# Side-chain swaps in a nanobody designed against a PIN domain protein

A tyrosine stood out among the leucines and charged residues of a mostly helical site on the target, a PIN domain-containing protein from Bacteroidota. In the starting model, it lay against the framework of the nanobody binder. All structures were computed, and every effect described reflects a model's rating of the interface rather than a measurement.

Target sequence: MDRIFVDTDVIIDLLIDRKPFSDQAAIILSLSEYGNFKVYVSALTFANCYYILRKFSSHQKVISKLVQLSQIVEIMNVTKESILYSLHSSFKDFEDSIQHETAKSDTQIKLLITRNIKDYRKSNLSILSPEDYLKSL

Starting nanobody: EVQLVESGGGLVQAGESLRLSCAASGSEEEPSFMGWYRQPPGKQREGVAAIDLDPRTRYAESVKGRFAISKANAKNTVYLQMNSLRPEDTAVYYCKVRRSLFSYWGQGTQVTVSS

The two are predicted to dock like this:
């Protein structure tokens, strides 16, 4: 069973229902539940989703959504090593470096799904948009 | 909240056909993903067929060429045409749809294939 890492922007698109990206994300999660692959996200994604969603909803409503998300995806630790490496990396965006290092911490993860492909152009991982990933299936 | 109504199950002989249907109600937005799962006696639930908004279809290897998933014109109803049924296709069949973050399950319909 393949392991894929999904970046925060894709999860945010789903949670705020930003069309057409929210449907693409929903399809990816459905295929993961169907048993074709497993979706991994970082612990940082949950913190970022909470921060963003709290602008629109109560604490209780946001936590309820994050509980649902946690039942679908695998949550990866963000380690001291990921942070320390990211402080010295060539990535222009510090958070993207953390996401990248988190994805790399599991050697069975070969693919990172994001809408911001350019942010990861130096990566050894395969980087695909949600749309391009769905087309490849 | 989405509600699902499955129908079309029953008892058939091996080699015969059945058509299952699942109607989704309670929302005006078309589900992003609709599919069928089955639970054989004493076994875990497994995916059978699915269709998305593109539409793209997919099938479990054990049913390719025999089963076909399709959507009705209304796009809130999904069908599973099951041809050349075998005793190992005996299971409770469940409809599932996804709307945004949430998935919804039907109550299930029994399909029994006698030899």
């Amino acid at each position: 069973m393949d392991r894929i890492f999904v970046d925060t922007d894709v999860i945010i698109d789903l949670l705020i229902d930003r069309k057409p990206f929210s449907d693409q994300a929903a399809i990816i999660l459905s295929l993961s539940e169907y048993g074709n692959f497993k979706v991994y996200v970082s612990a940082l994604t949950f913190a970022n989703c909470y921060y963003i969603l709290r602008k629109f909803s109560s604490h209780q409503k946001v936590i309820s959504k994050l509980v649902q998300l946690s039942q679908i995806v695998e949550i990866m630790n963000v380690t001291k090593e990921s942070i320390l490496y990211s402080l010295h990396s060539s990535f222009k965006d510090f958070e993207d470096s953390i996401q990248h290092e988190t994805a790399k911490s599991d050697t069975q993860i070969k693919l990172l799904i994001t809408r911001n492909i350019k942010d990861y152009r130096k990566s050894n991982l395969s980087i695909l948009s949600p749309e391009d990933y769905l087309k490849s299936l | 909240e989405v509600q699902l109504v499955e129908s079309g199950g029953g008892l058939v002989q091996a080699g015969e056909s059945l058509r299952l249907s699942c109607a989704a109600s309670g929302s005006e937005e078309e589900p992003s993903f609709m599919g069928w799962y089955r639970q054989p006696p004493g076994k875990q639930r497994e995916g059978v067929a699915a269709i998305d908004l593109d539409p793209r279809t997919r099938y479990a290897e054990s049913v390719k060429g025999r089963f076909a998933i399709s959507k009705a014109n209304a796009k809130n109803t999904v069908y599973l045409q099951m041809n050349s049924l075998r005793p190992e296709d005996t299971a409770v069949y469940y409809c599932k749809v996804r709307r945004s973050l949430f998935s919804y399950w039907g109550q299930g319909t029994q399909v029994t294939v006698s030899s």

Residues are numbered sequentially along each chain, without an antibody scheme. Every swap was made in the binder, on the best design so far, called the parent sequence.

(1) E29D/D52H weakened the modelled interaction. In CDR1, binder E29 had formed a salt bridge with target K19, close to the target's acidic D17 and D23, whereas the shorter aspartate made no lasting contact. In CDR2, H52 rested on target I27 as D52 had. The lost salt bridge was a plausible cause, although the two swaps were not separated.

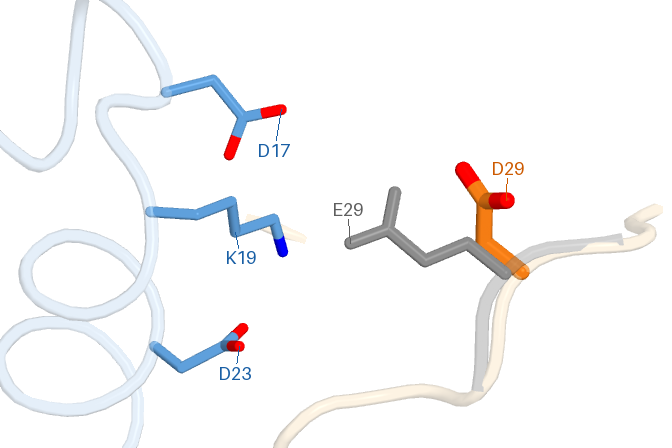
The E29D swap, with the old side chain in gray, the new one in orange and target D17, K19 and D23 in blue. These views use one predicted model apiece and draw its polar contacts as dashes; the text goes by what most predictions agree on, which may be fewer bonds.

(2) L53W gave a much poorer predicted binder. The CDR2 leucine had lain against target D23, and with tryptophan the model could not place the nanobody reliably. The large ring may not have fitted, but there were no dependable contacts to confirm this.

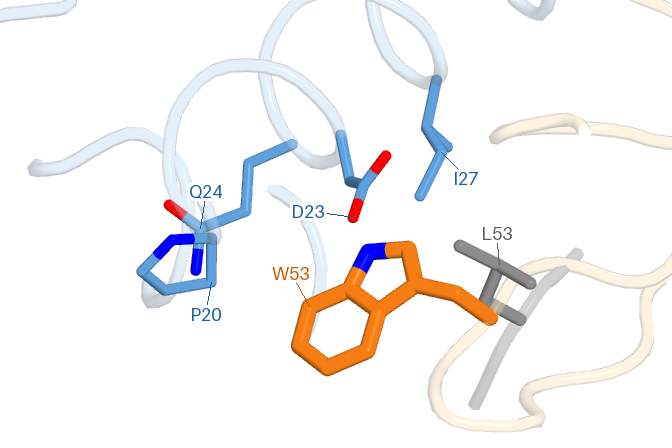
L53W beside target P20, D23, Q24 and I27.

(3) F33Y/R98K made the nanobody far less likely to bind, by the model. Binder F33 in CDR1 had covered target S30 and L31, while R98 in CDR3 had touched target A26, hydrogen-bonded to S30 and formed a salt bridge with E33. The new complex was too uncertain to interpret. Lysine bridges several partners less readily than arginine, and a buried tyrosine hydroxyl can be costly, so either swap could have been responsible.

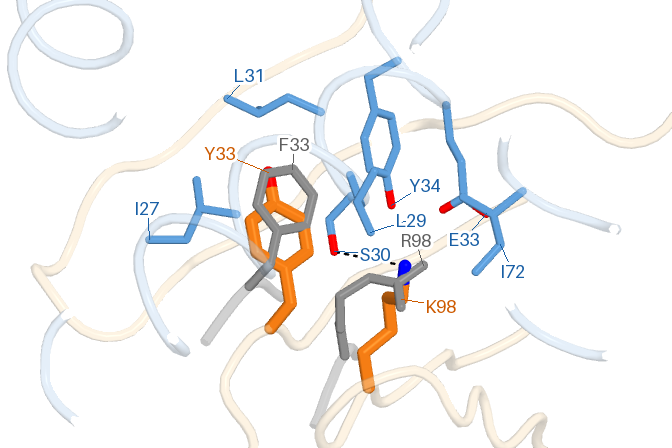
F33Y/R98K with nearby target residues, including S30, L31, E33 and Y34.

(4) The predicted effect of R56L was negative. The CDR2 arginine had leaned on target L134, which leucine only grazed, suggesting that reach mattered more here than hydrophobicity. Elsewhere, binder S100 lost its hydrogen bond to the backbone of target L14, although binder L101 gained contact with that residue. The starting nanobody remained the parent sequence.

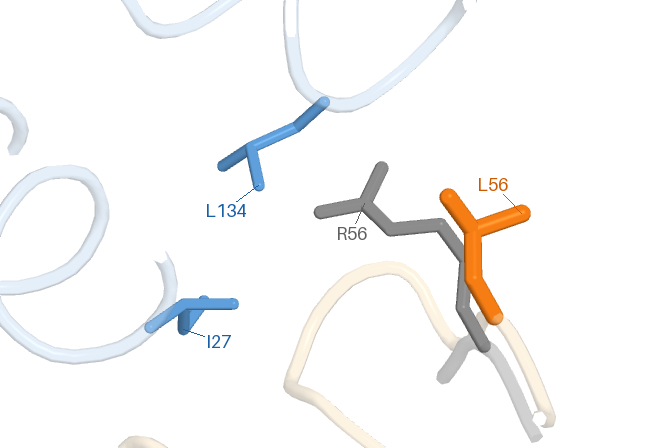
R56L near target I27 and L134.

(5) With F102Y the modelled interaction became stronger, and this design became the parent sequence. The CDR3 ring lay against target Q68 before and after, and the neighboring binder L101 gained contact with target L14. A hydroxyl may suit this polar stretch of helix, although it made no new hydrogen bond in this model.

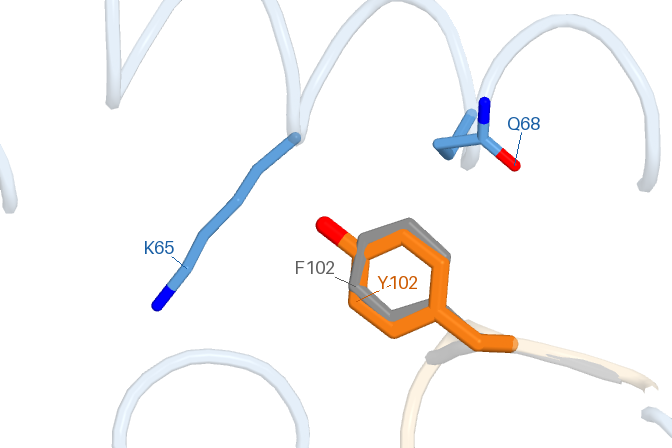
F102Y alongside target K65 and Q68.

(6) L101I produced a better predicted binder and was carried forward. Isoleucine kept the contacts with target L15, K65, Q68 and L69 but gave up L14. Binder Y102 gained a hydrogen bond to target S64, and target Y34 gained contact with binder F33 and a backbone hydrogen bond with binder W36, while binder R58 parted from target L137. The different branching may have let the wider interface settle more favorably.

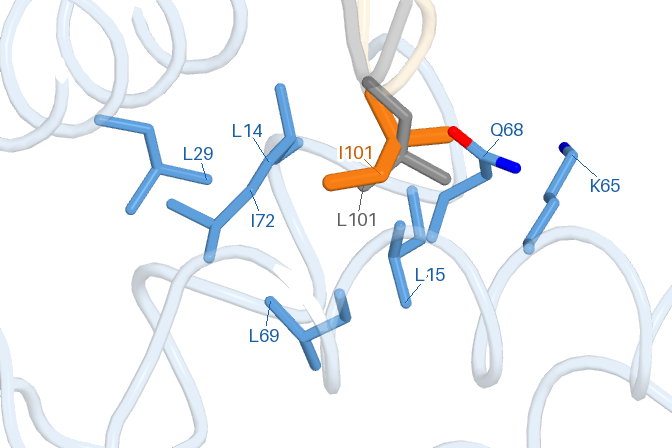
L101I among target L14, L15, L29, K65, Q68, L69 and I72.

(7) S100A left predicted binding about the same and was not retained. The CDR3 serine's hydrogen bond to the backbone of target L14 gave way to an alanine contact with target D17. Binder I101 also reached target L14, and Y102 lost its bond to target S64. These gains and losses may have cancelled out.

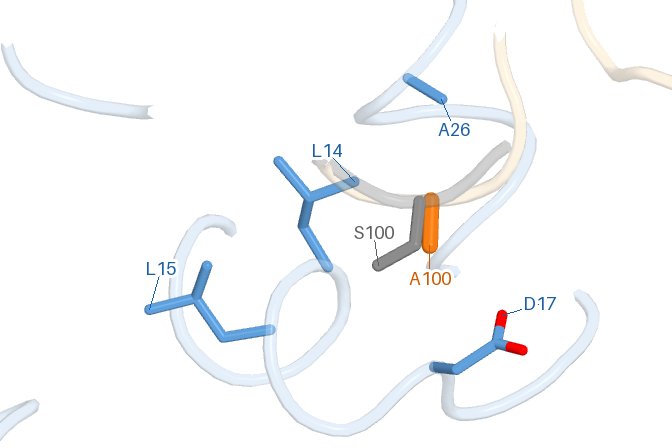
S100A with target L14, L15, D17 and A26.

(8) R98N/I101V sharply weakened the modelled interaction. Asparagine hydrogen-bonded to target S30 and E33, but lacked the arginine's salt bridge and its contact with target A26. Valine kept the isoleucine's partners and added target I72. Hydrogen bonds from binder W36, S100 and Y102 also disappeared. The missing charge was a likely contributor, though a cost from the smaller valine could not be excluded.

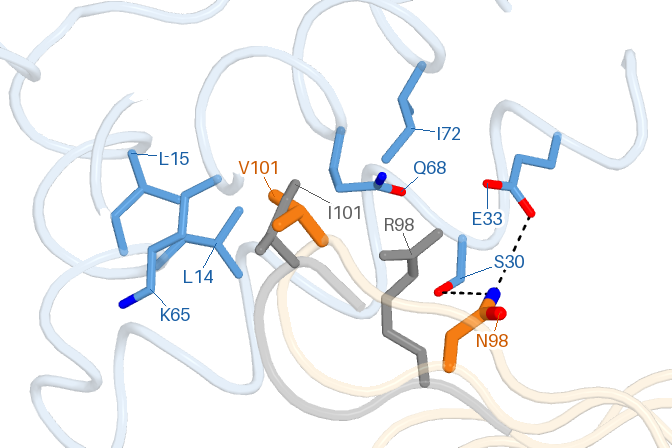
R98N/I101V amid target L14, L15, S30, E33, K65, Q68 and I72.

(9) R58Y was more likely to bind, by the model, and joined the parent sequence. Both side chains at this CDR2 position rested on target L31, so the pattern of contacts did not explain the gain. An aromatic ring may simply be a better neighbor for leucine than a flexible, charged side chain.

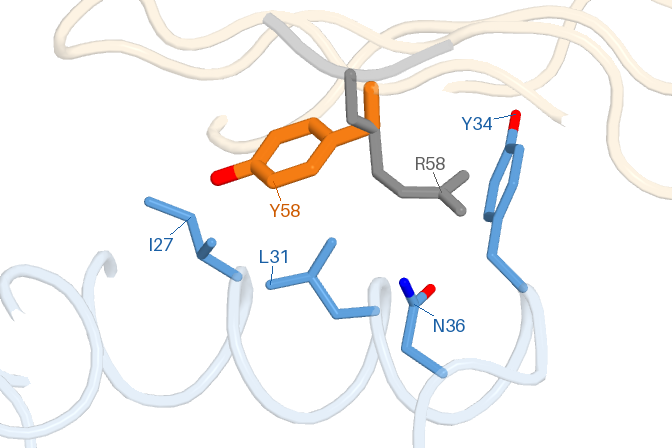
R58Y next to target I27, L31, Y34 and N36.

(10) S32G had a negative predicted effect. The CDR1 serine had both touched and hydrogen-bonded to target D23, whereas glycine only brushed target D23 and I27. Binder L53 also lost contact with D23. A new hydrogen bond from binder Y37 to target E33 apparently did not make up for the looser hold on the aspartate.

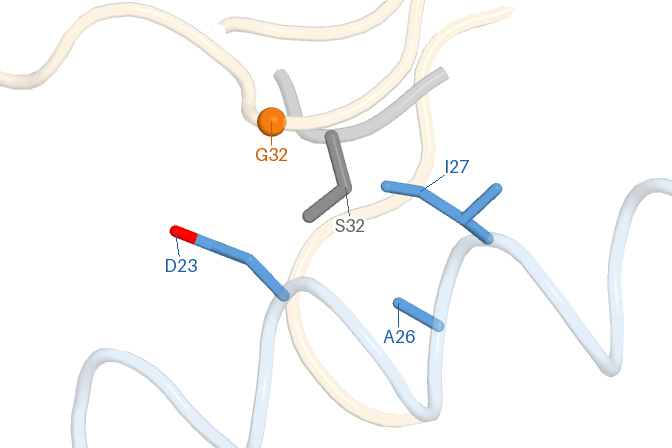
S32G facing target D23, A26 and I27.

(11) S100A, now made in the parent sequence carrying Y58, was again neutral in the prediction. Alanine once more traded the bond to the target L14 backbone for contact with target D17, and binder Y102 lost its bond to target S64. Serine stayed, although its hydroxyl appeared dispensable.

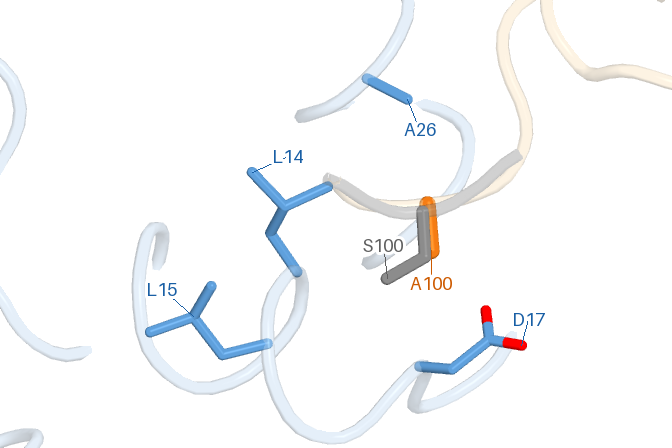
S100A near target L14, L15, D17 and A26.

(12) S103H yielded a poorer predicted binder. Serine and histidine alike made only marginal contact with target E33 from this CDR3 position. The adjacent binder Y102 lost its hydrogen bond to target S64, but the neutral S100A designs had lost it too, so the contacts left this result unexplained.

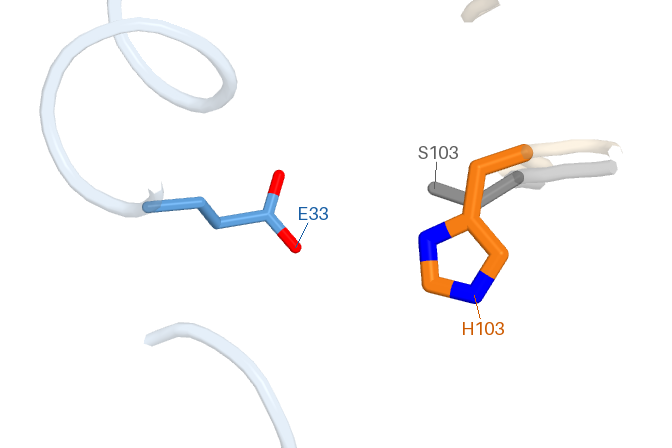
S103H and target E33.

(13) After S103P, the modelled interaction was much weaker. Proline skimmed target Q68 instead of E33. Farther away, binder S32 lost its hydrogen bond to target D23 and binder R98 left target A26, although new contacts formed with target E33 and I72. Proline restricts the backbone and may have reshaped CDR3 enough to shift the interface.

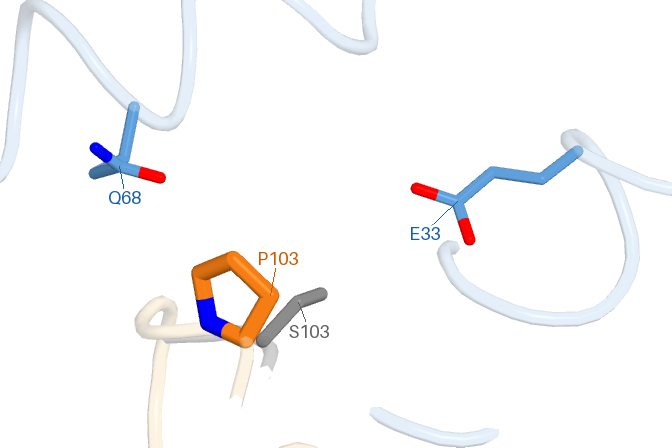
S103P with target E33 and Q68.

(14) The predicted effect of S32G/Y58F was strongly negative. Glycine again gave up the hydrogen bond to target D23, binder L53 drew away from that residue, and binder F33 lost target Y34. Phenylalanine still lay on target L31. Because S32G alone had cost less in the same parent sequence, removing the tyrosine hydroxyl probably added to the loss, though no hydrogen bond from it to the target had been seen.

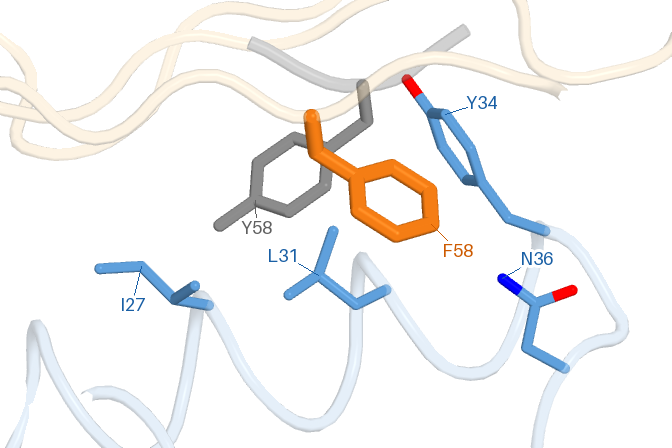
Y58F beside target I27, L31, Y34 and N36.

(15) F33G/L53I left the nanobody less likely to bind, by the model. The phenylalanine had spanned target I27, S30, L31 and Y34, while glycine scarcely reached I27. Isoleucine preserved the contact with target D23, and binder Y58 picked up target L134 and L137. Removal of the ring seemed the likelier cause, but it was not tested alone.

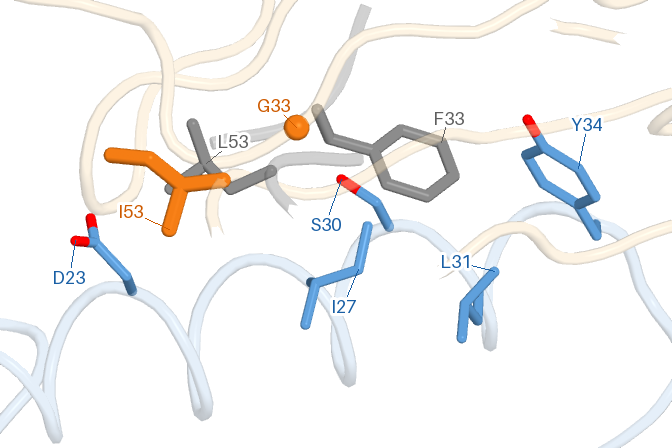
F33G/L53I across from target D23, I27, S30, L31 and Y34.

(16) L53I/R99Y strengthened the modelled interaction, and both swaps were kept. Isoleucine met target D23 as leucine had, and neither arginine nor tyrosine at CDR3 position 99 engaged the target consistently. Binder E29 no longer sat near the like charge of target D23, but that had also happened in the two preceding designs. The contacts therefore gave no clear explanation, and neither swap could be credited alone.

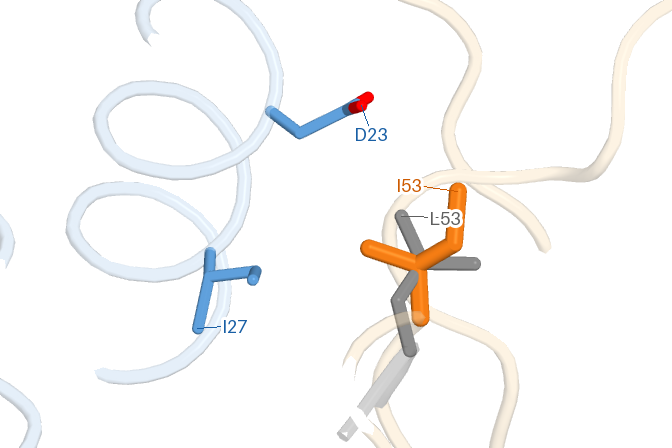
L53I next to target D23 and I27.

Design 16 was the best overall. It carried L53I/R58Y/R99Y/L101I/F102Y and was a far better predicted binder than the starting nanobody, with a confidently modelled interface.

Final sequence: EVQLVESGGGLVQAGESLRLSCAASGSEEEPSFMGWYRQPPGKQREGVAAIDIDPRTYYAESVKGRFAISKANAKNTVYLQMNSLRPEDTAVYYCKVRYSIYSYWGQGTQVTVSS

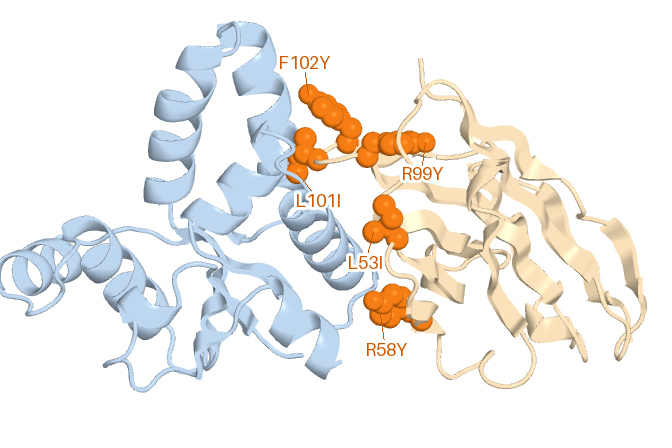
The whole final complex, with the target in pale blue, the binder in pale orange and side chains that differ from the start as orange spheres.

Overall, the predictions favored aromatic cover for target L31 and Y34, supplied by binder F33, Y37 and Y58, with framework backbone hydrogen bonds to that target tyrosine. They also favored polar partners for the surrounding charges: binder K96 and R98 for target E33, binder S32 for target D23 and probably binder E29 for target K19. In CDR3, isoleucine at 101 suited the patch formed by target L15, K65, Q68 and L69, and tyrosine at 102 suited the polar surface around target S64 and Q68. Binder position 56 did better with arginine than leucine, position 100 accepted serine or alanine, and I53 and Y99 were supported only as a pair.

The predictions argued against tryptophan at binder position 53, glycine at 32, and histidine or especially proline at 103. On the less certain evidence of paired swaps, they also disfavored shortening E29, replacing F33 or R98, and removing the hydroxyl of Y58 in the binder.